User: The target is the phage gp6-like head-tail connector protein from Clostridium perfringens, and the binder is an antibody Fv.

Target: MELEEIIELVGAYEEDKNYIKIVKDAVVEELKELIPNFDENKLTSRQKLIMLTFIQHFYDNKELFENNKTYMKTSINSMLIKEMFRSKP

Starting design: VH: QVQLVQSGAEVKKPGSSVKVSCKVSGGSINSFLINWVRQAPGQGLEWMGRIIPRRGSTNYAQKFQGRVTITADESTSTAYMELSSLRSEDTAVYYCARLELEYLTIIWGQGTMVTVSS VL: DIQMTQSPSSLSASVGDRVTITCQASQDIDTLLNWYQHKPGKAPNLLISDADILQTGVPSRFSGSGSGTHFTFTISSLQPEDIATYYCQHGFLEPPWTFGQGTKLEIK

Predicted complex (target, then binder):
């Protein structure tokens, strides 16, 4: 996904472009650890939605991202587990 | 919880315009991707367009291009859909719908009946 | 643009029956398909997002499956309150949204 597309789809202000890039890079790093064969350049539709969800979450809740890298990792892991369990019968 | 509350029913004459409001209240303000959908009597659901309020960017269905205008006011958390040059075929219930990326859900307004009669 | 074709257009079944509705996309949409229940006088009610994600508060008798161009919606044991028109819909973040023509479900 292109950075400009990410900014639009999470509804970010244009002036926050550099912040969105930093958040995106951090989210991608954590998703690579949690999702086997995750490749930000070959996303499935569900992986794209998951990535955008986390980027939007930390964009709208900057304190969770800025205060502690551990909080960011824990939040992503918890939310990913919830989505994985919701999709299982 | 997030709720979408729409303006009340309207009766309009052919050739006039209608402007429906959709107020977003409660819950998270993380995303205001607001879509507009209508359903004419006896018909299916039909997408009209959407807005991304923080950016002011809009997309309209080709059928409504030139007649529909979607706007938003962030300060009041309200989106608007205006449809001009009304015809009897525009008689429908008009809905706003908001995407919630968290949990991949969509929240709908209660609908606004617009009747176009001569 | 993407066309969504639902089957059947209408369906009559008994309480307790398994009900299956299908949706065909004109091109590969991966999992970007939602299922709605729509009752007269009510807003559309999202049951299933992204092909198979059951929405909060939706009974477990509802399920969805599929990817690519062929999608299935199932009610495992039909209940009287399930009388409605059901729609598949393509799109989420990226416009346009496209709806299937709907399936009207009635109880025998």
């Amino acid at each position: 996904m292109e950075l400009e597309e990410i900014i639009e789809l999470v509804g970010a202000y244009e002036e926050d472009k550099n912040y969105i890039k930093i958040v995106k890079d951090a989210v991608v790093e954590e998703l690579k650890e949690l999702i086997p064969n995750f490749d930000e350049n070959k996303l499935t539709s569900r992986q794209k939605l998951i990535m955008l969800t986390f980027i939007q979450h930390f964009y709208d809740n900057k304190e969770l991202f800025e205060n502690n890298k551990t909080y960011m990792k824990t939040s992503i892991n918890s939310m990913l587990i919830k989505e994985m369990f919701r999709s299982k019968p | 919880q997030v709720q979408l509350v729409q303006s009340g029913a309207e009766v309009k004459k052919p050739g006039s315009s209608v402007k429906v409001s959709c107020k977003v209240s409660g819950g998270s303000i993380n995303s205001f991707l607001i879509n507009w959908v209508r359903q004419a009597p006896g018909q299916g659901l039909e997408w009209m367009g959407r807005i991304i309020p923080r950016r002011g960017s809009t997309n309209y269905a080709q059928k409504f291009q030139g007649r529909v205008t979607i706007t938003a006011d962030e300060s009041t958390s309200t989106a608007y859909m205006e449809l001009s040059s009304l015809r009897s075929e525009d008689t429908a219930v008009y809905y706003c719908a908001r995407l919630e990326l968290e949990y991949l859900t969509i929240i709908w307004g209660q609908g606004t009946m617009v009747t176009v009669s001569s | 643009d993407i066309q969504m074709t639902q089957s059947p257009s209408s369906l009559s079944a008994s309480v307790g029956d398994r009900v299956t509705i299908t949706c065909q996309a004109s091109q590969d949409i991966d999992t970007l398909l939602n299922w709605y229940q729509h009752k007269p006088g009510k807003a559309p009610n999202l049951l299933i997002s992204d092909a198979d994600i059951l929405q909060t508060g939706v009974p477990s008798r509802f399920s969805g499956s599929g990817s690519g161009t062929h999608f299935t919606f199932t009610i495992s044991s039909l209940q009287p309150e399930d009388i409605a028109t059901y729609y598949c819909q393509h799109g989420f973040l990226e416009p346009p949204w496209t709806f299937g023509q709907g399936t009207k479900l009635e109880i025998k």

How does it sit?

Reply: All structures and binding effects here are predicted, not measured. Numbering is sequential along each chain.

Heavy-chain CDR-H3 lies against the target's L49, L52, T53 and Q56. In CDR-H2, R54 and R55 form salt bridges with target D60 and E14. Light-chain F92 and L93 cover target L49, while light-chain D50 and D52 pair with target R46.

User: What happens with heavy-chain L33I, R54Y, L101I and L104I?

Reply: Predicted affinity is far lower, and no reliable pose emerges. Y54 cannot keep the salt bridge to target D60, and branching near the backbone at 101 and 104 may disturb packing around target L49 and L52. No single mutation can be blamed.

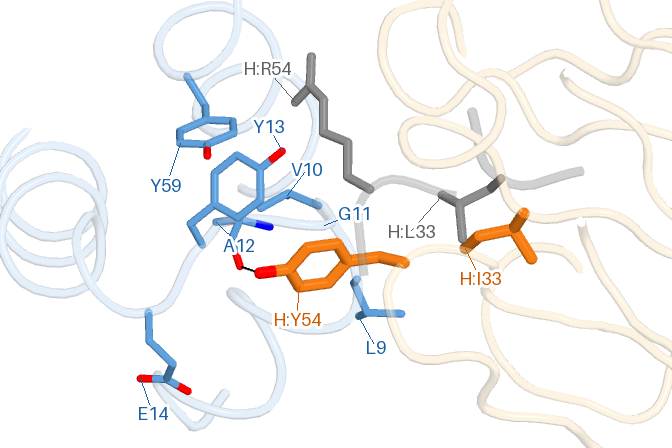
Heavy-chain R54Y and L33I near target L9, G11 and Y13, with old side chains gray, new ones orange and target residues blue. These views use one predicted model apiece and draw its polar contacts as dashes; the text counts only contacts that most of the models share.

User: And heavy-chain R55Y with L101K?

Reply: The pair underperforms in silico, with no dependable pose. Tyrosine gives up R55's salt bridge to target E14, while lysine brings a charge where L101 nestles against target L52 and T53, a plausible liability.

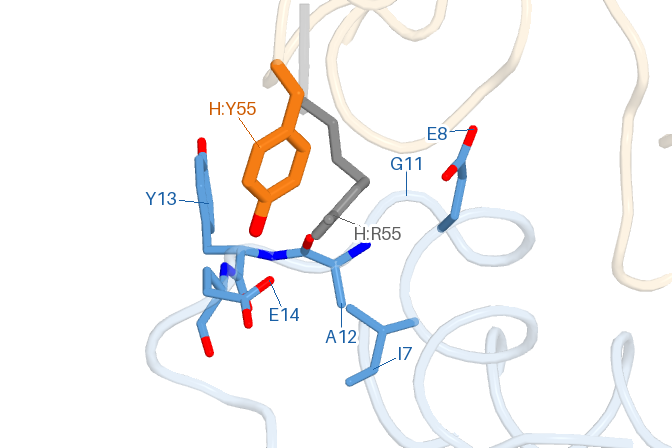
Heavy-chain R55Y, laid onto the earlier pose, near target E8, A12 and E14.

User: What about heavy-chain S57R and L101G?

Reply: A large predicted loss follows, and the pose is uncertain. S57 only grazes target E8, whereas L101 rests on target L52, T53 and Q56. Glycine probably leaves a gap there, though arginine may also contribute.

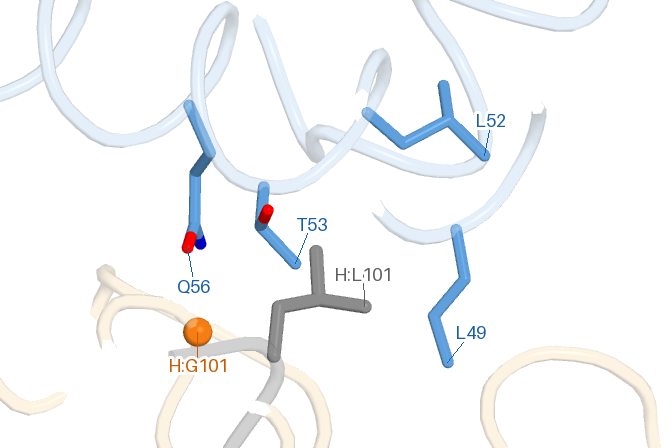
Heavy-chain L101G beside target L49, L52, T53 and Q56.

User: How do light-chain D50N and I53V fare?

Reply: The predicted effect is strongly negative, without a trustworthy pose. Both CDR-L2 residues originally hold target R46, D50 by a salt bridge and I53 by packing. Removing the charge and shortening its neighbor may loosen that hold.

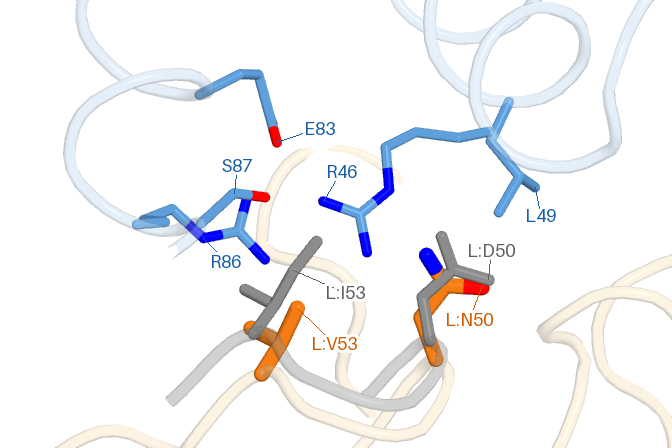
Light-chain D50N and I53V near target R46, L49 and R86.

User: And heavy-chain R54T, Y103P and L104V with light-chain I53P?

Reply: Predicted affinity is much lower, and the antibody cannot be placed reliably. The replaced residues contact target D60, R86, L49 and R46, respectively. Prolines also restrict the backbone and lack its hydrogen-bond donor, so several causes are possible.

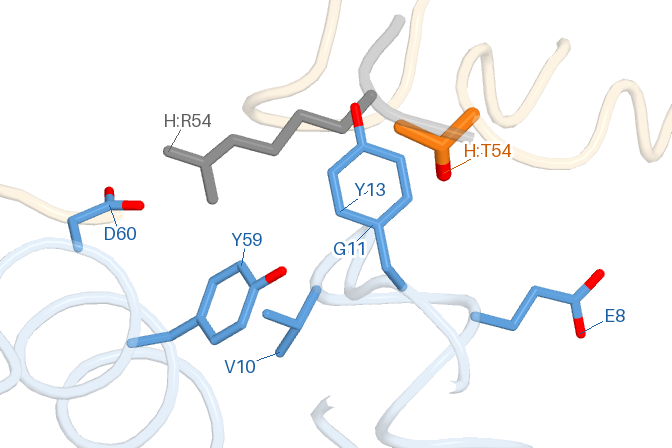
Heavy-chain R54T near target G11, Y13 and D60.

User: What does heavy-chain L99V do?

Reply: It brings a predicted gain and becomes the incumbent, the best design so far. Neither residue at this CDR-H3 position steadily touches the target. Elsewhere, heavy-chain R50 gains a salt bridge to target E8, and heavy-chain I52 packs against target G11, suggesting that the smaller side chain lets the loops settle differently.

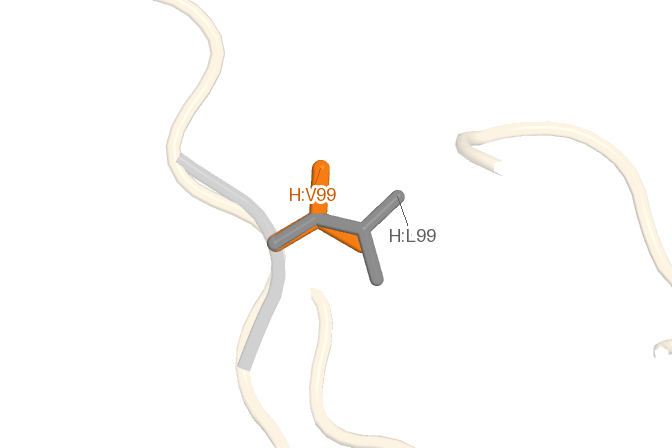
Heavy-chain L99V, with no target residue close enough to draw.

User: How about heavy-chain S31G?

Reply: Predicted affinity is essentially unchanged, so the incumbent stays. In CDR-H1, serine only brushes the target, while glycine's backbone hydrogen-bonds to target Q56. Losses elsewhere, including heavy-chain Y103's bond to target R86, may offset that.

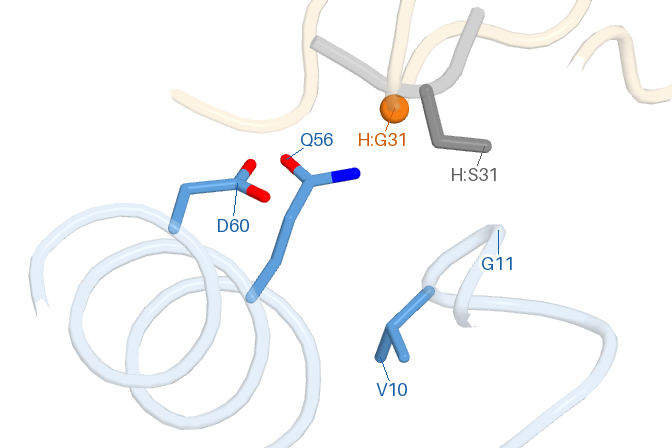
Heavy-chain S31G near target V10, G11, Q56 and D60.

User: And heavy-chain L101F?

Reply: It underperforms the incumbent in silico. The ring keeps leucine's packing partners and reaches target L9, but the backbone hydrogen bond to target T53 disappears, as does heavy-chain R50's salt bridge. The extra bulk seems to displace the loop.

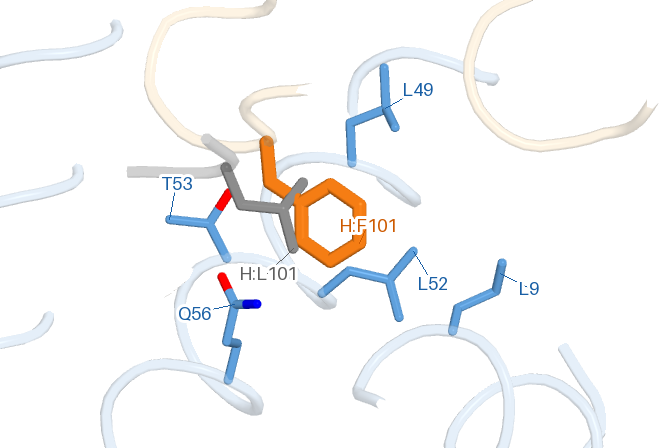
Heavy-chain L101F among target L9, L52, T53 and Q56.

User: What if heavy-chain S31G comes with F32N?

Reply: The predicted effect is positive, and both are carried forward. G31 again bonds to target Q56. F32 has no steady target contact, but N32 also hydrogen-bonds to Q56, a natural pairing of amides. Since S31G alone is neutral, F32N appears to make the difference, at least beside glycine.

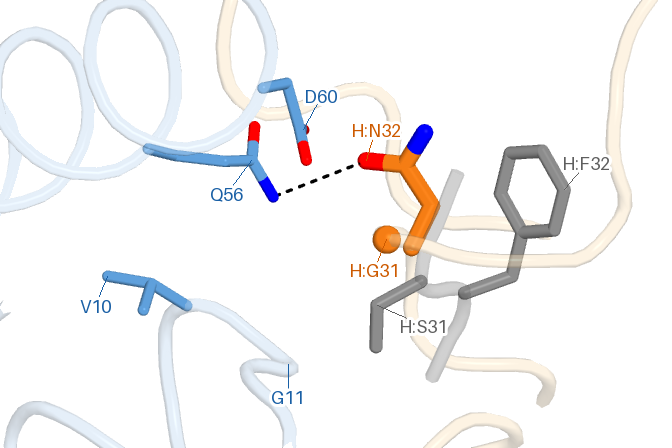
Heavy-chain S31G and F32N near target G11, Q56 and D60.

User: What comes of heavy-chain L33V and I52K?

Reply: They give a predicted loss. V33 gives up leucine's faint touch on the target. K52 forms a salt bridge with target E8, but loses isoleucine's packing on target G11, and heavy-chain G31 lets go of target Q56. The new charge pair may not repay those losses.

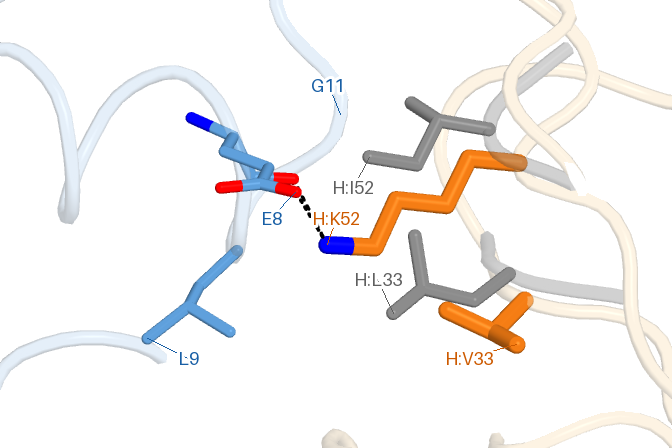
Heavy-chain I52K and L33V beside target E8, L9 and G11.

User: And heavy-chain I106V with light-chain L93I?

Reply: Predicted affinity is lower. Heavy-chain 106 has no steady target contact either way. Light-chain I93 keeps leucine's packing on target L9 and L49 and adds L52, but heavy-chain N32 loses its bond to target Q56. With salt bridges also appearing elsewhere, the contacts give no clear explanation.

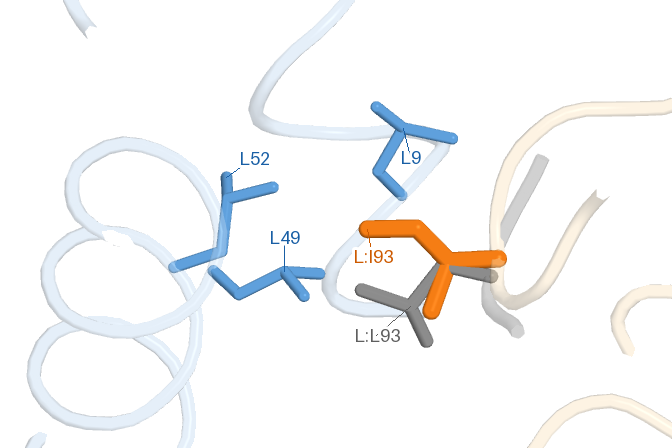
Light-chain L93I against target L9, L49 and L52.

User: What about heavy-chain G31W, R55T and E102Q with light-chain L93Y?

Reply: This combination outperforms the incumbent in silico and replaces it. Light-chain Y93 extends leucine's coverage of target L9 and L49 to M1 and L52, a nonpolar patch suited to an aromatic ring. Heavy-chain E102 only skims the target, whereas Q102 packs against target Q56 and H57 and hydrogen-bonds to the histidine.

Heavy-chain W31 and T55 make no steady contacts, giving up bonds to target Q56 and E4, respectively. The pose shifts, and heavy-chain N32 switches from target Q56 to the backbone of E8 and L9. This round cannot single out a cause.

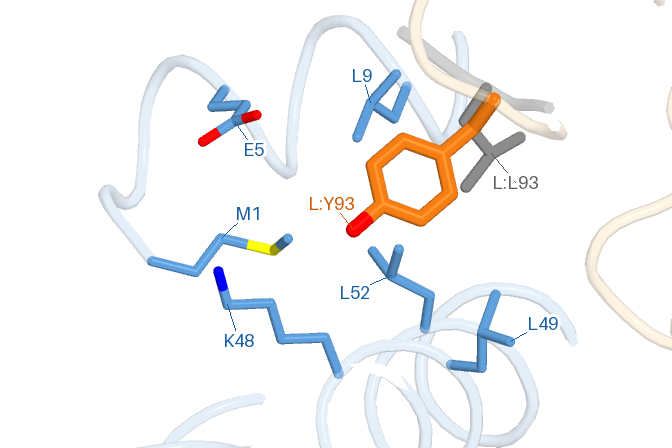
Light-chain L93Y near target M1, L9, L49 and L52.

User: How do heavy-chain L101M and light-chain I53Y do?

Reply: The predicted effect is negative. Methionine packs on target L49 and L52, abandoning L9, Q56 and the backbone bond to T53. Tyrosine trades isoleucine's contacts with target R46, S78, M79 and K82 for S75. Either longer side chain may fit poorly.

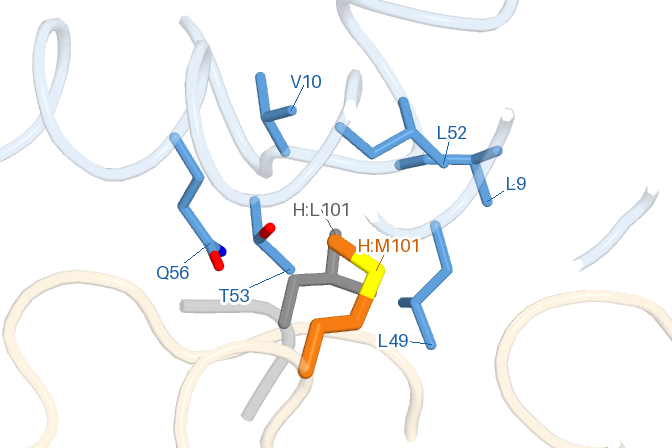
Heavy-chain L101M near target L9, L49, L52 and T53.

User: And heavy-chain N30E, Q102T and L104I with light-chain D50E?

Reply: The predicted loss is large. Heavy-chain E30 loses asparagine's bonds to target V10 and D60, perhaps repelled by the latter. T102 no longer bonds to target H57, and I104 swaps target M79 for E83. Light-chain E50 keeps its charge but loses the salt bridge to target R46, suggesting that length matters. The pose also shifts, so blame cannot be divided.

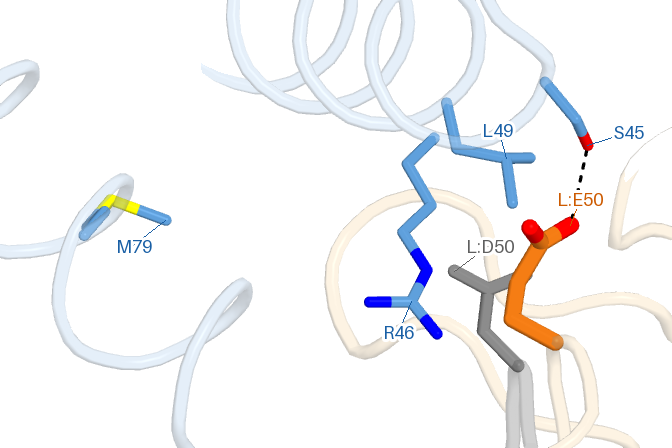
Light-chain D50E beside target S45, R46 and L49.

User: What does light-chain E94G do?

Reply: It badly underperforms in silico. Glycine removes a like-charge encounter with target E5, makes no steady contact, and heavy-chain N30 loses its packing on target Y59. That hardly explains so large a drop; glycine may make CDR-L3 too flexible.

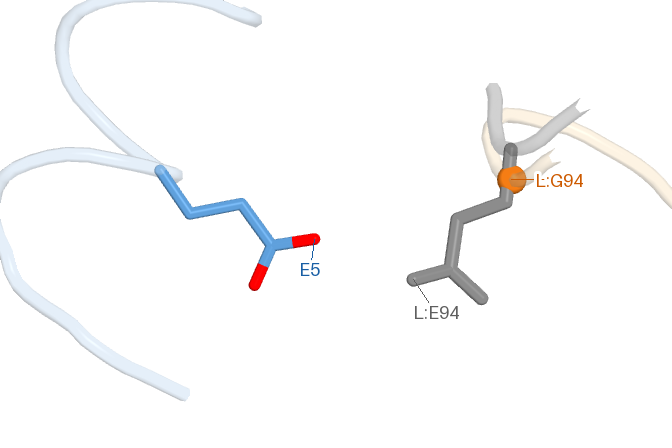
Light-chain E94G near target E5.

User: Which design comes out best overall?

Reply: The one carrying heavy-chain S31W, F32N, R55T, L99V and E102Q with light-chain L93Y. Its predicted affinity is far higher than the starting design's, and its modelled interface is confident.

Final design: VH: QVQLVQSGAEVKKPGSSVKVSCKVSGGSINWNLINWVRQAPGQGLEWMGRIIPRTGSTNYAQKFQGRVTITADESTSTAYMELSSLRSEDTAVYYCARVELQYLTIIWGQGTMVTVSS VL: DIQMTQSPSSLSASVGDRVTITCQASQDIDTLLNWYQHKPGKAPNLLISDADILQTGVPSRFSGSGSGTHFTFTISSLQPEDIATYYCQHGFYEPPWTFGQGTKLEIK

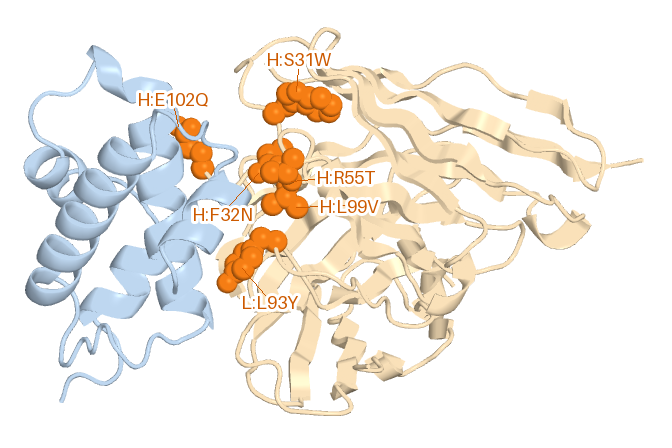
The final complex, with the target pale blue, the binder pale orange and side chains that differ from the start as orange spheres.

User: What does this target want from a binder?

Reply: The predictions favor nonpolar cover over target L9, L49 and L52, supplied by heavy-chain L101 and L104 and light-chain F92 and Y93. Leucine suits heavy-chain 101, where every variant with a replacement fares worse, though only phenylalanine appears alone.

Around that patch, they favor amides at heavy-chain 30, 32 and 102, bonding to target D60, the E8 to V10 backbone and H57. Heavy-chain R54 stays against target A12 and Y13, and the smaller valine is preferred at heavy-chain 99. Target R46 is best met by aspartates at light-chain 50 and 52, with I53 alongside. Many of these preferences rest on grouped mutations.

The predictions argue against extra bulk at heavy-chain 101, changes that cost light-chain 50 its salt bridge, and glycine at light-chain 94, even though it removes an apparent repulsion.